Minibinder substitutions against a HicA family toxin

A tryptophan on a β-strand stood out at the binding site of this target, a type II toxin-antitoxin system HicA family toxin from Cyanobacteriota. The site also held isoleucines, several arginines and one face of a helix. All structures here were computed, and every reported effect came from a prediction model's rating of the interface, not from measurement.

Target sequence: MTASDDHKRIYQAIFENPPRADISWEQVLDLLRTCGVRLIENGGEDGQWIRVWCETRRANAILHRLEDQPCLSLLMVKAVRRFLITSGVQPPRNPNE

Starting binder sequence: MSKEEEESLAENIASTLGLKPGDRFLKRFEEVKKRAEEEGKSENEMVKAIYKAMLEEKKKEEQ

The two are predicted to dock like this:
Amino acid sequence: MTASDDHKRIYQAIFENPPRADISWEQVLDLLRTCGVRLIENGGEDGQWIRVWCETRRANAILHRLEDQPCLSLLMVKAVRRFLITSGVQPPRNPNE
Amino acid sequence: MSKEEEESLAENIASTLGLKPGDRFLKRFEEVKKRAEEEGKSENEMVKAIYKAMLEEKKKEEQ
Repeated sequence: MTASDDHKRIYQAIFENPPRADISWEQVLDLLRTCGVRLIENGGEDGQWIRVWCETRRANAILHRLEDQPCLSLLMVKAVRRFLITSGVQPPRNPNE
Repeated sequence: MSKEEEESLAENIASTLGLKPGDRFLKRFEEVKKRAEEEGKSENEMVKAIYKAMLEEKKKEEQ
């Protein structure tokens, strides 16, 4: 299974209903990076804040990763889902893209 | 942040938190943004402040 297939699987999982609680932050962040969106990561006492920005579609989101949580909260799944809908970005099918 | 970027952020936050982006929501968004600018906060700190303020608004409506 290729990395592109993993990203497609995570992309699809984000849109499942009911929202899943077992979606990994690492996998979602990797997915977003491969979609060509801008990530700005900041740490703090209350965990990590991740701003996601797609300039071409003017889509913007703010994500909050709580300390010691490897998976997205359901609220964060909704935030990523909304961003993907607004931006229209998808994981690339070709590794060279 | 451009005006389009601000509108996109407001829409994402409102959808995420289950708030309607009406006049009250937009007023609060602008208040927090202006306060952050006056305090010389970075764009990232401003975005955090906006999110936290909207989360507080959500909690008030649920009470």

The 63-residue binder met the target with its first and third helices. Helix 1 ran along target strand residues R58 to I62 and the target helix bearing L75, A79 and R82. Helix 3 covered target W49, R51 and I62. Each mutant was made from and compared with the reference, meaning the best design up to that point.

The first mutant combined S8N in helix 1 with V47A in helix 3. Binder S8 had hydrogen-bonded to the backbone of target R58 and N60, and binder V47 had rested on target I62. Predicted affinity rose, and both substitutions were kept. N8 retained the bond to target R58, and A47 still reached target I62. Binder E5 gained contacts with target R58 and N60, and binder N44 with target I40, while binder L17 left target L75. A smaller residue at 47 may have let the helices settle differently, but neither substitution was tested alone.

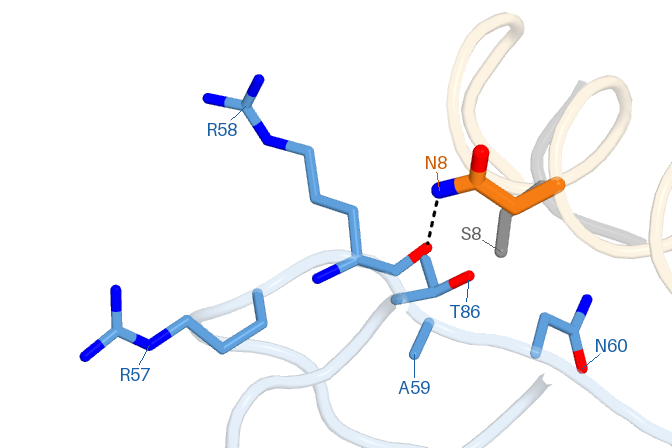
S8N beside target R57, R58, A59, N60 and T86, with the old side chain gray, the new one orange and target residues blue. In every panel, a dashed line is a polar contact in that particular model; a bond that most other predictions lack is treated as absent in the text.

E43D shortened a helix 3 glutamate that formed a salt bridge with target R51. This mutant was expected to be a stronger binder and became the reference. D43 only grazed the arginine in this model, so the contacts did not explain the gain.

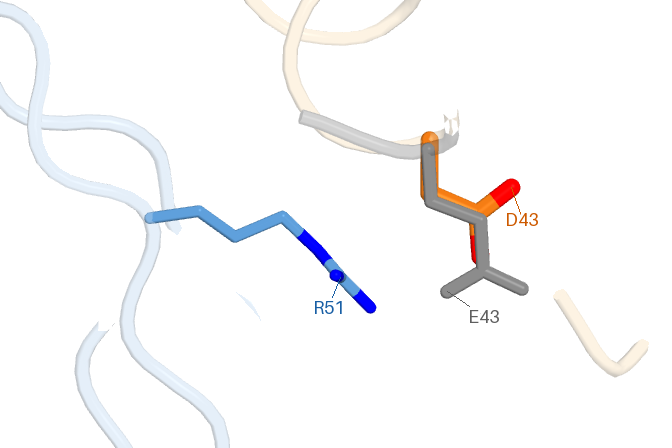
E43D next to target R51.

N12E and Y51I were tried together. Binder N12, in helix 1, lay against target A61 and R82 and hydrogen-bonded to the backbone of target A79. Binder Y51, in helix 3, touched target W49, I62 and M76. Predicted affinity fell sharply, and the pair was dropped. The binder could not be placed reliably. Glutamate lacks the amide with which asparagine donates a hydrogen bond, and isoleucine lacks the broad ring of tyrosine, so either loss could have been responsible.

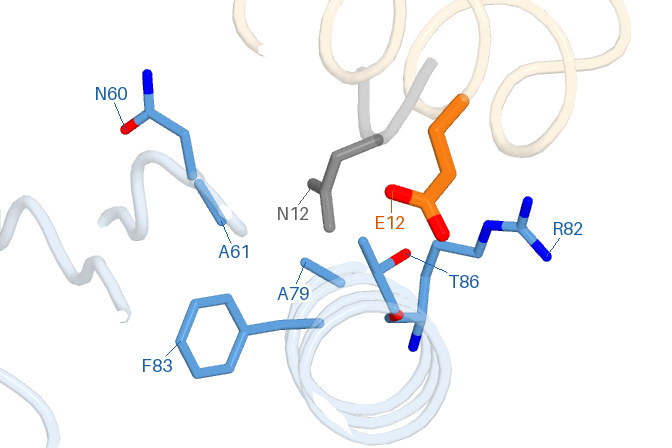
N12E laid onto the earlier design's pose, among target A61, A79, R82 and F83.

N44L replaced a helix 3 asparagine that touched target I40 and R51, with hydrogen bonds to the I40 backbone and to R51. A large rise in predicted affinity followed, and the substitution was carried forward. L44 nestled among target I40, E41, N42, W49, I50 and R51. Elsewhere, binder E5 gained a salt bridge to target R51, binder D43 settled against the same arginine, and binder N8 reached target T86. Leucine probably suited this patch because the isoleucines, the tryptophan and the aliphatic stem of the arginine offered nonpolar surface, and covering it outweighed the lost hydrogen bonds.

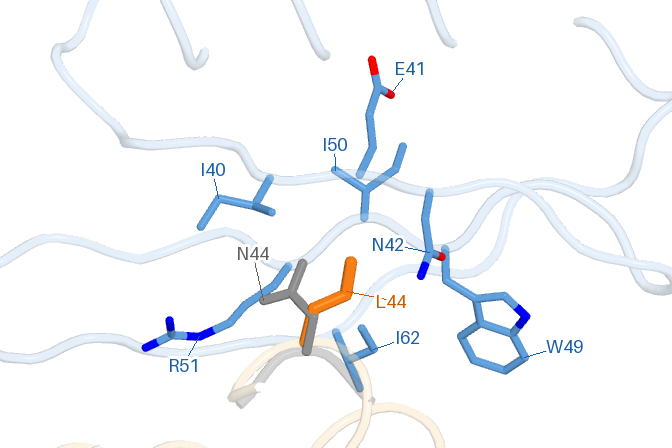
N44L among target I40, E41, N42, W49, I50 and R51.

K48E and K52E reversed two charges on helix 3. Both lysines had lain against target W49, and binder K52 had formed a salt bridge with target D46. The result was expected to be a much weaker binder and was set aside. Both glutamates still touched the tryptophan, and E48 hydrogen-bonded to it, but E52 put a negative charge near target D46. Binder N8 also lost target T86. Trading attraction for repulsion was a likely cause, though the tryptophan ring may also have preferred positive neighbors.

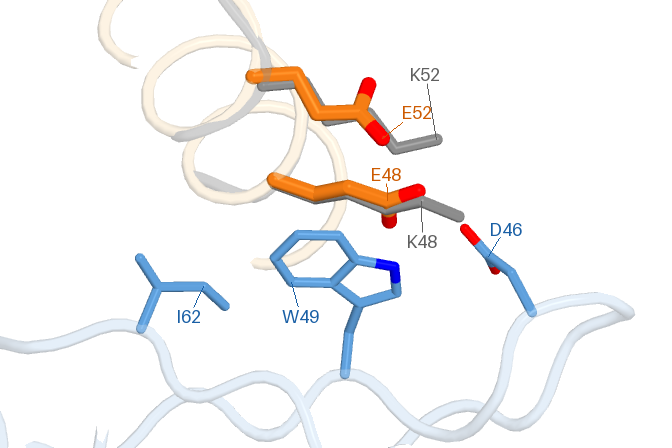
K48E and K52E with target D46, W49 and I62.

K20P changed a binder loop residue that had no lasting contact with the target. Predicted affinity fell, so lysine stayed. Proline made no lasting contact either. Its restricted backbone may have disturbed the loop after helix 1, but the contacts offered no explanation.

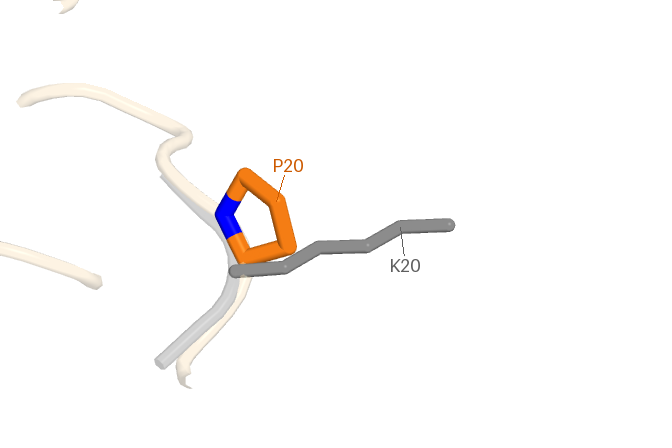
K20P, with no target residue near enough to draw.

The next mutant carried E5K and N12D in helix 1. Binder E5 had a salt bridge to target R51, touched target R58 and N60, and bonded through its backbone to N60. Binder N12 sat against target A61 and R82 and bonded to the A79 backbone. Predicted affinity fell steeply, and the reference stood. No dependable arrangement of the complex emerged. Lysine may have been repelled by the target's arginines, or aspartate may have failed to replace the amide's hydrogen bond; the pairing left this open.

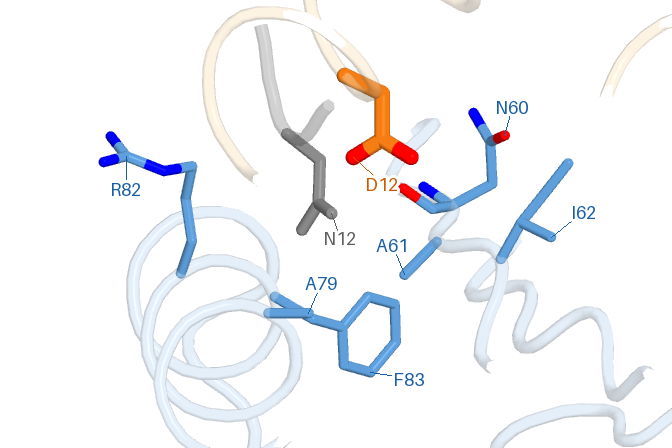
N12D near target A61, A79, R82 and F83.

E5L was paired with E45Q. Binder E5 had engaged target R51, R58 and N60, while binder E45, in helix 3, had hydrogen-bonded to target N42. A much weaker binder was predicted, and neither substitution was kept. L5 lay against target N60 and A61, Q45 had no consistent partner, and binder N8 lost its hold on target R58 and T86. The leucine may have drawn helix 1 out of position, although the lost bond at 45 could also have mattered.

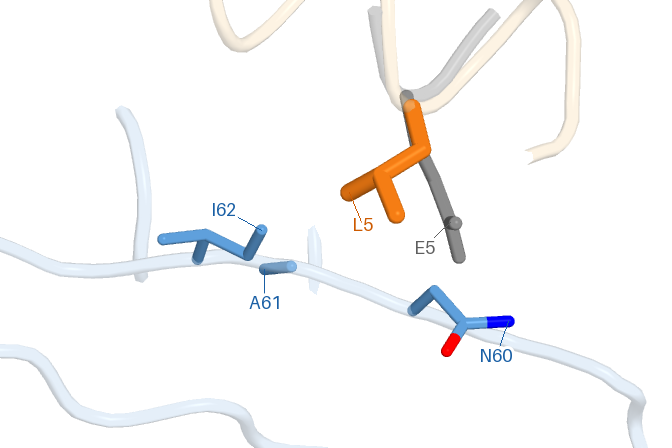
E5L with target N60, A61 and I62, the old binder laid onto the new pose.

L44E put a charge in place of the leucine that spanned target I40 to N42 and W49 to R51. Predicted affinity fell by a wide margin, and leucine was retained. E44 formed a salt bridge with target R51 and still touched target I40, but gave up the rest of the patch. Packing of binder N8 on target T86 and of binder D43 on target R51 also disappeared. As with asparagine, a polar interaction apparently could not make up for nonpolar coverage.

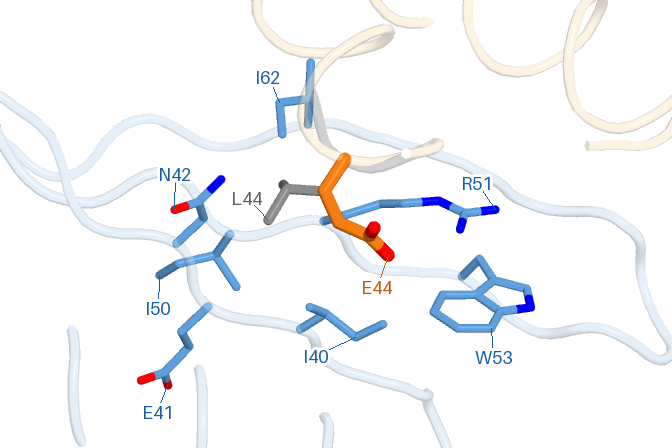
L44E among target I40, E41, N42, I50 and R51.

A47L enlarged the helix 3 alanine that sat on target I62. This mutant was expected to be a far weaker binder and was discarded. L47 touched target R51 as well as I62, but binder L9 and I13 both lost contact with that isoleucine. The extra bulk probably crowded helix 1 away, which was consistent with the earlier gain in the mutant containing V47A.

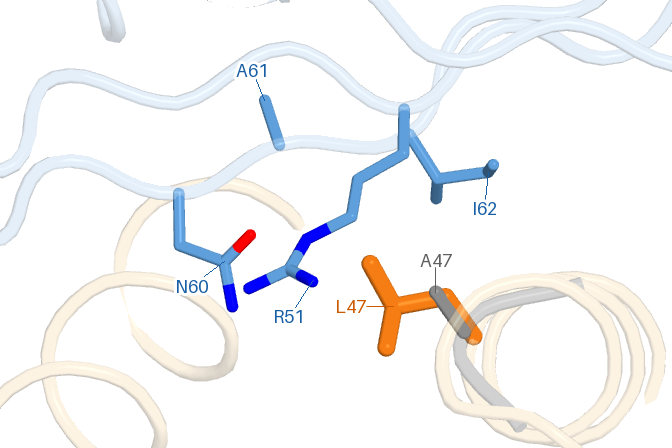
A47L beside target R51, N60, A61 and I62.

L19M, in a loop, and E57L, in helix 3, altered binder residues that had no persistent target contact. Predicted affinity rose, and the double mutant became the reference. Neither new side chain settled on the target. An effect on the binder's own fold was possible, but the contacts revealed neither the reason nor which substitution mattered.

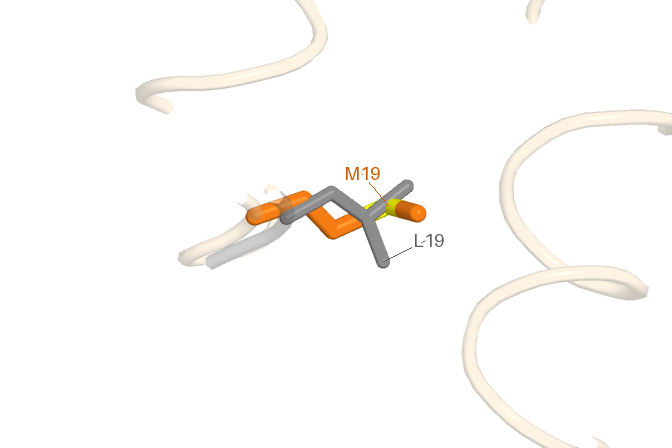
L19M, with no target residue within drawing range.

L9S and N12L came together in helix 1. Binder L9 had covered target N60, A61 and I62, and binder N12 had met target A61, R82 and the A79 backbone. The fall in predicted affinity was large, and both were rejected. The binder's position became uncertain. Serine would remove most of the nonpolar surface at 9, while leucine at 12 could make no side-chain hydrogen bond, and either might have loosened the helix.

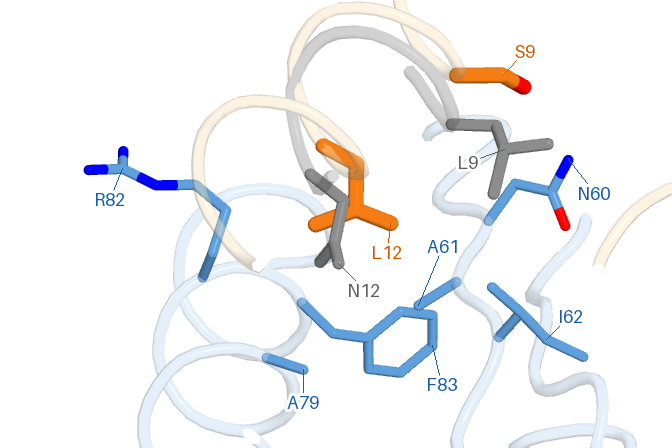
N12L and L9S laid onto the earlier design's pose, with target N60, A61, I62, A79 and R82.

K27R exchanged one positive residue for another in helix 2, where the lysine had no regular target partner. Predicted affinity was essentially unchanged, and the reference was retained. Arginine found no partner either, as seemed reasonable for a conservative change outside the interface.

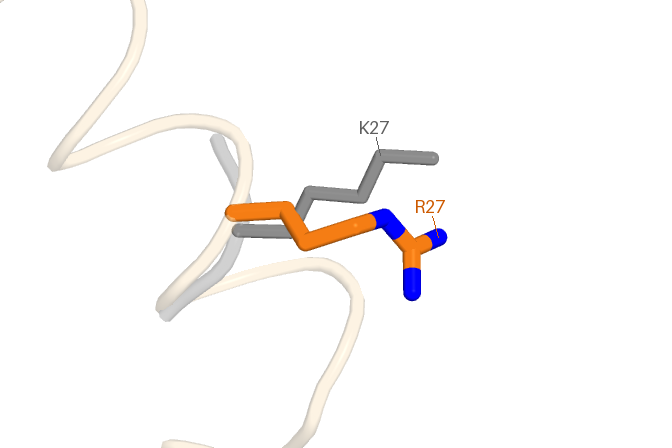
K27R, with no target residue close enough to appear.

E5G removed the binder side chain that paired with target R51 and leaned on target R58 and N60. The mutant was expected to bind about as well as the reference and was not adopted. G5 kept only the backbone hydrogen bond to target N60, and binder L9 lost target I62. The salt bridge therefore seemed dispensable. The earlier falls with E5K and E5L more likely reflected the side chains introduced, or the accompanying substitutions, than the absence of glutamate.

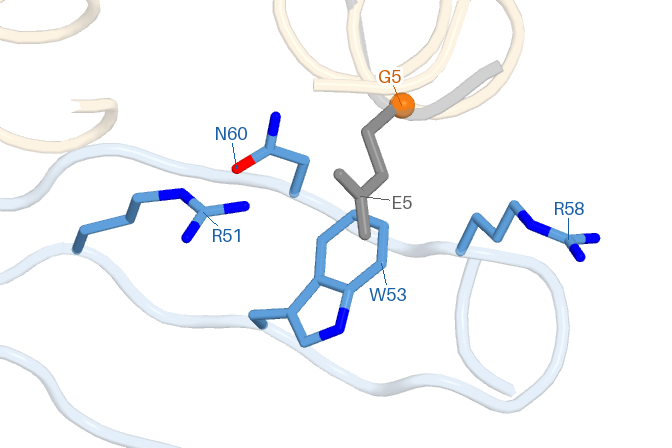
E5G near target R51, W53, R58 and N60.

E4D was combined with N12D. Binder E4 had rested on target R58, and binder N12 had touched target A61 and R82 while bonding to the A79 backbone. Predicted affinity fell heavily, leaving the reference in place. The model gave no trustworthy pose. Every mutant that replaced N12 had ended this way, which suggested a need for its amide, although each also carried a second substitution.

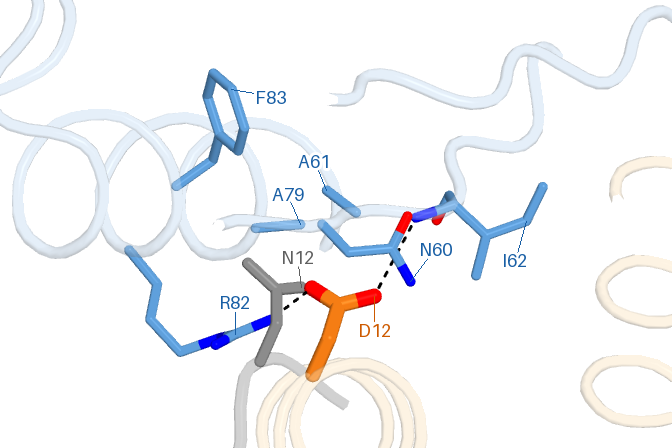
N12D with target N60, A61, I62, A79, R82 and F83.

I13E replaced the helix 1 isoleucine that lay against target I62. It was expected to make a much weaker binder and was not kept. No well-defined complex was obtained. The likely reason was the cost of burying a carboxylate against a nonpolar side chain, where both binder helices converged.

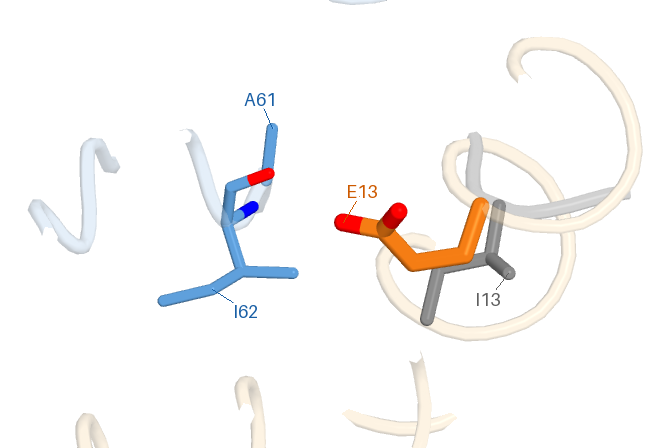
I13E laid onto the earlier design's pose, beside target A61 and I62.

S2I changed a serine near the binder's N-terminus that only brushed target R58. Predicted affinity fell greatly, and serine stayed. I2 made no stable contact, binder E5 lost its salt bridge to target R51 and its packing against target N60, and binder L9 lost target I62. Similar losses had been tolerated with E5G, so they did not explain the result. Serine often caps the start of a helix, and losing such a cap may have unsettled helix 1.

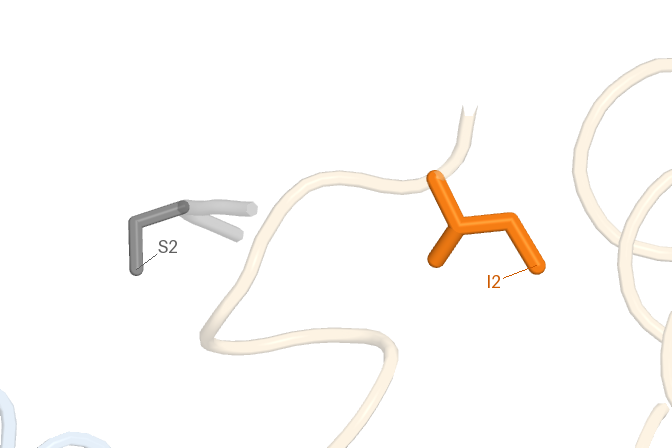
S2I with the old binder laid onto the new pose and no target residue near enough to draw.

The best design was the reference established by L19M and E57L, which also carried S8N, E43D, N44L and V47A. It was expected to be a far stronger binder than the starting design, and its interface was predicted with confidence.

Final binder sequence: MSKEEEENLAENIASTLGMKPGDRFLKRFEEVKKRAEEEGKSDLEMAKAIYKAMLELKKKEEQ

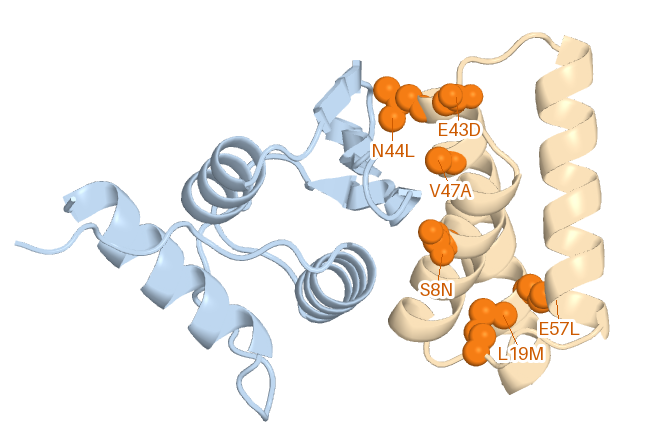
The whole final complex, with the target pale blue, the binder pale orange and side chains that differ from the start as orange spheres.

Overall, the predictions favored nonpolar coverage of the target's strands. The clearest case was leucine at binder position 44, against target I40, W49 and R51. Around target I62 they favored isoleucine at binder 13 and a small residue at 47, probably supported by binder L9 and Y51. Evidence from paired substitutions also favored asparagine at binder 12 for the target A79 backbone, and lysines at binder 48 and 52 beside target W49 and D46. Aspartate was preferred to glutamate at binder 43, while position 5 could do without its side chain. The predictions argued against glutamate at binder 13 or 44, bulk at 47 and negative charge near target D46, and also against proline at binder 20 and isoleucine at 2, even though those positions had little or no contact with the target.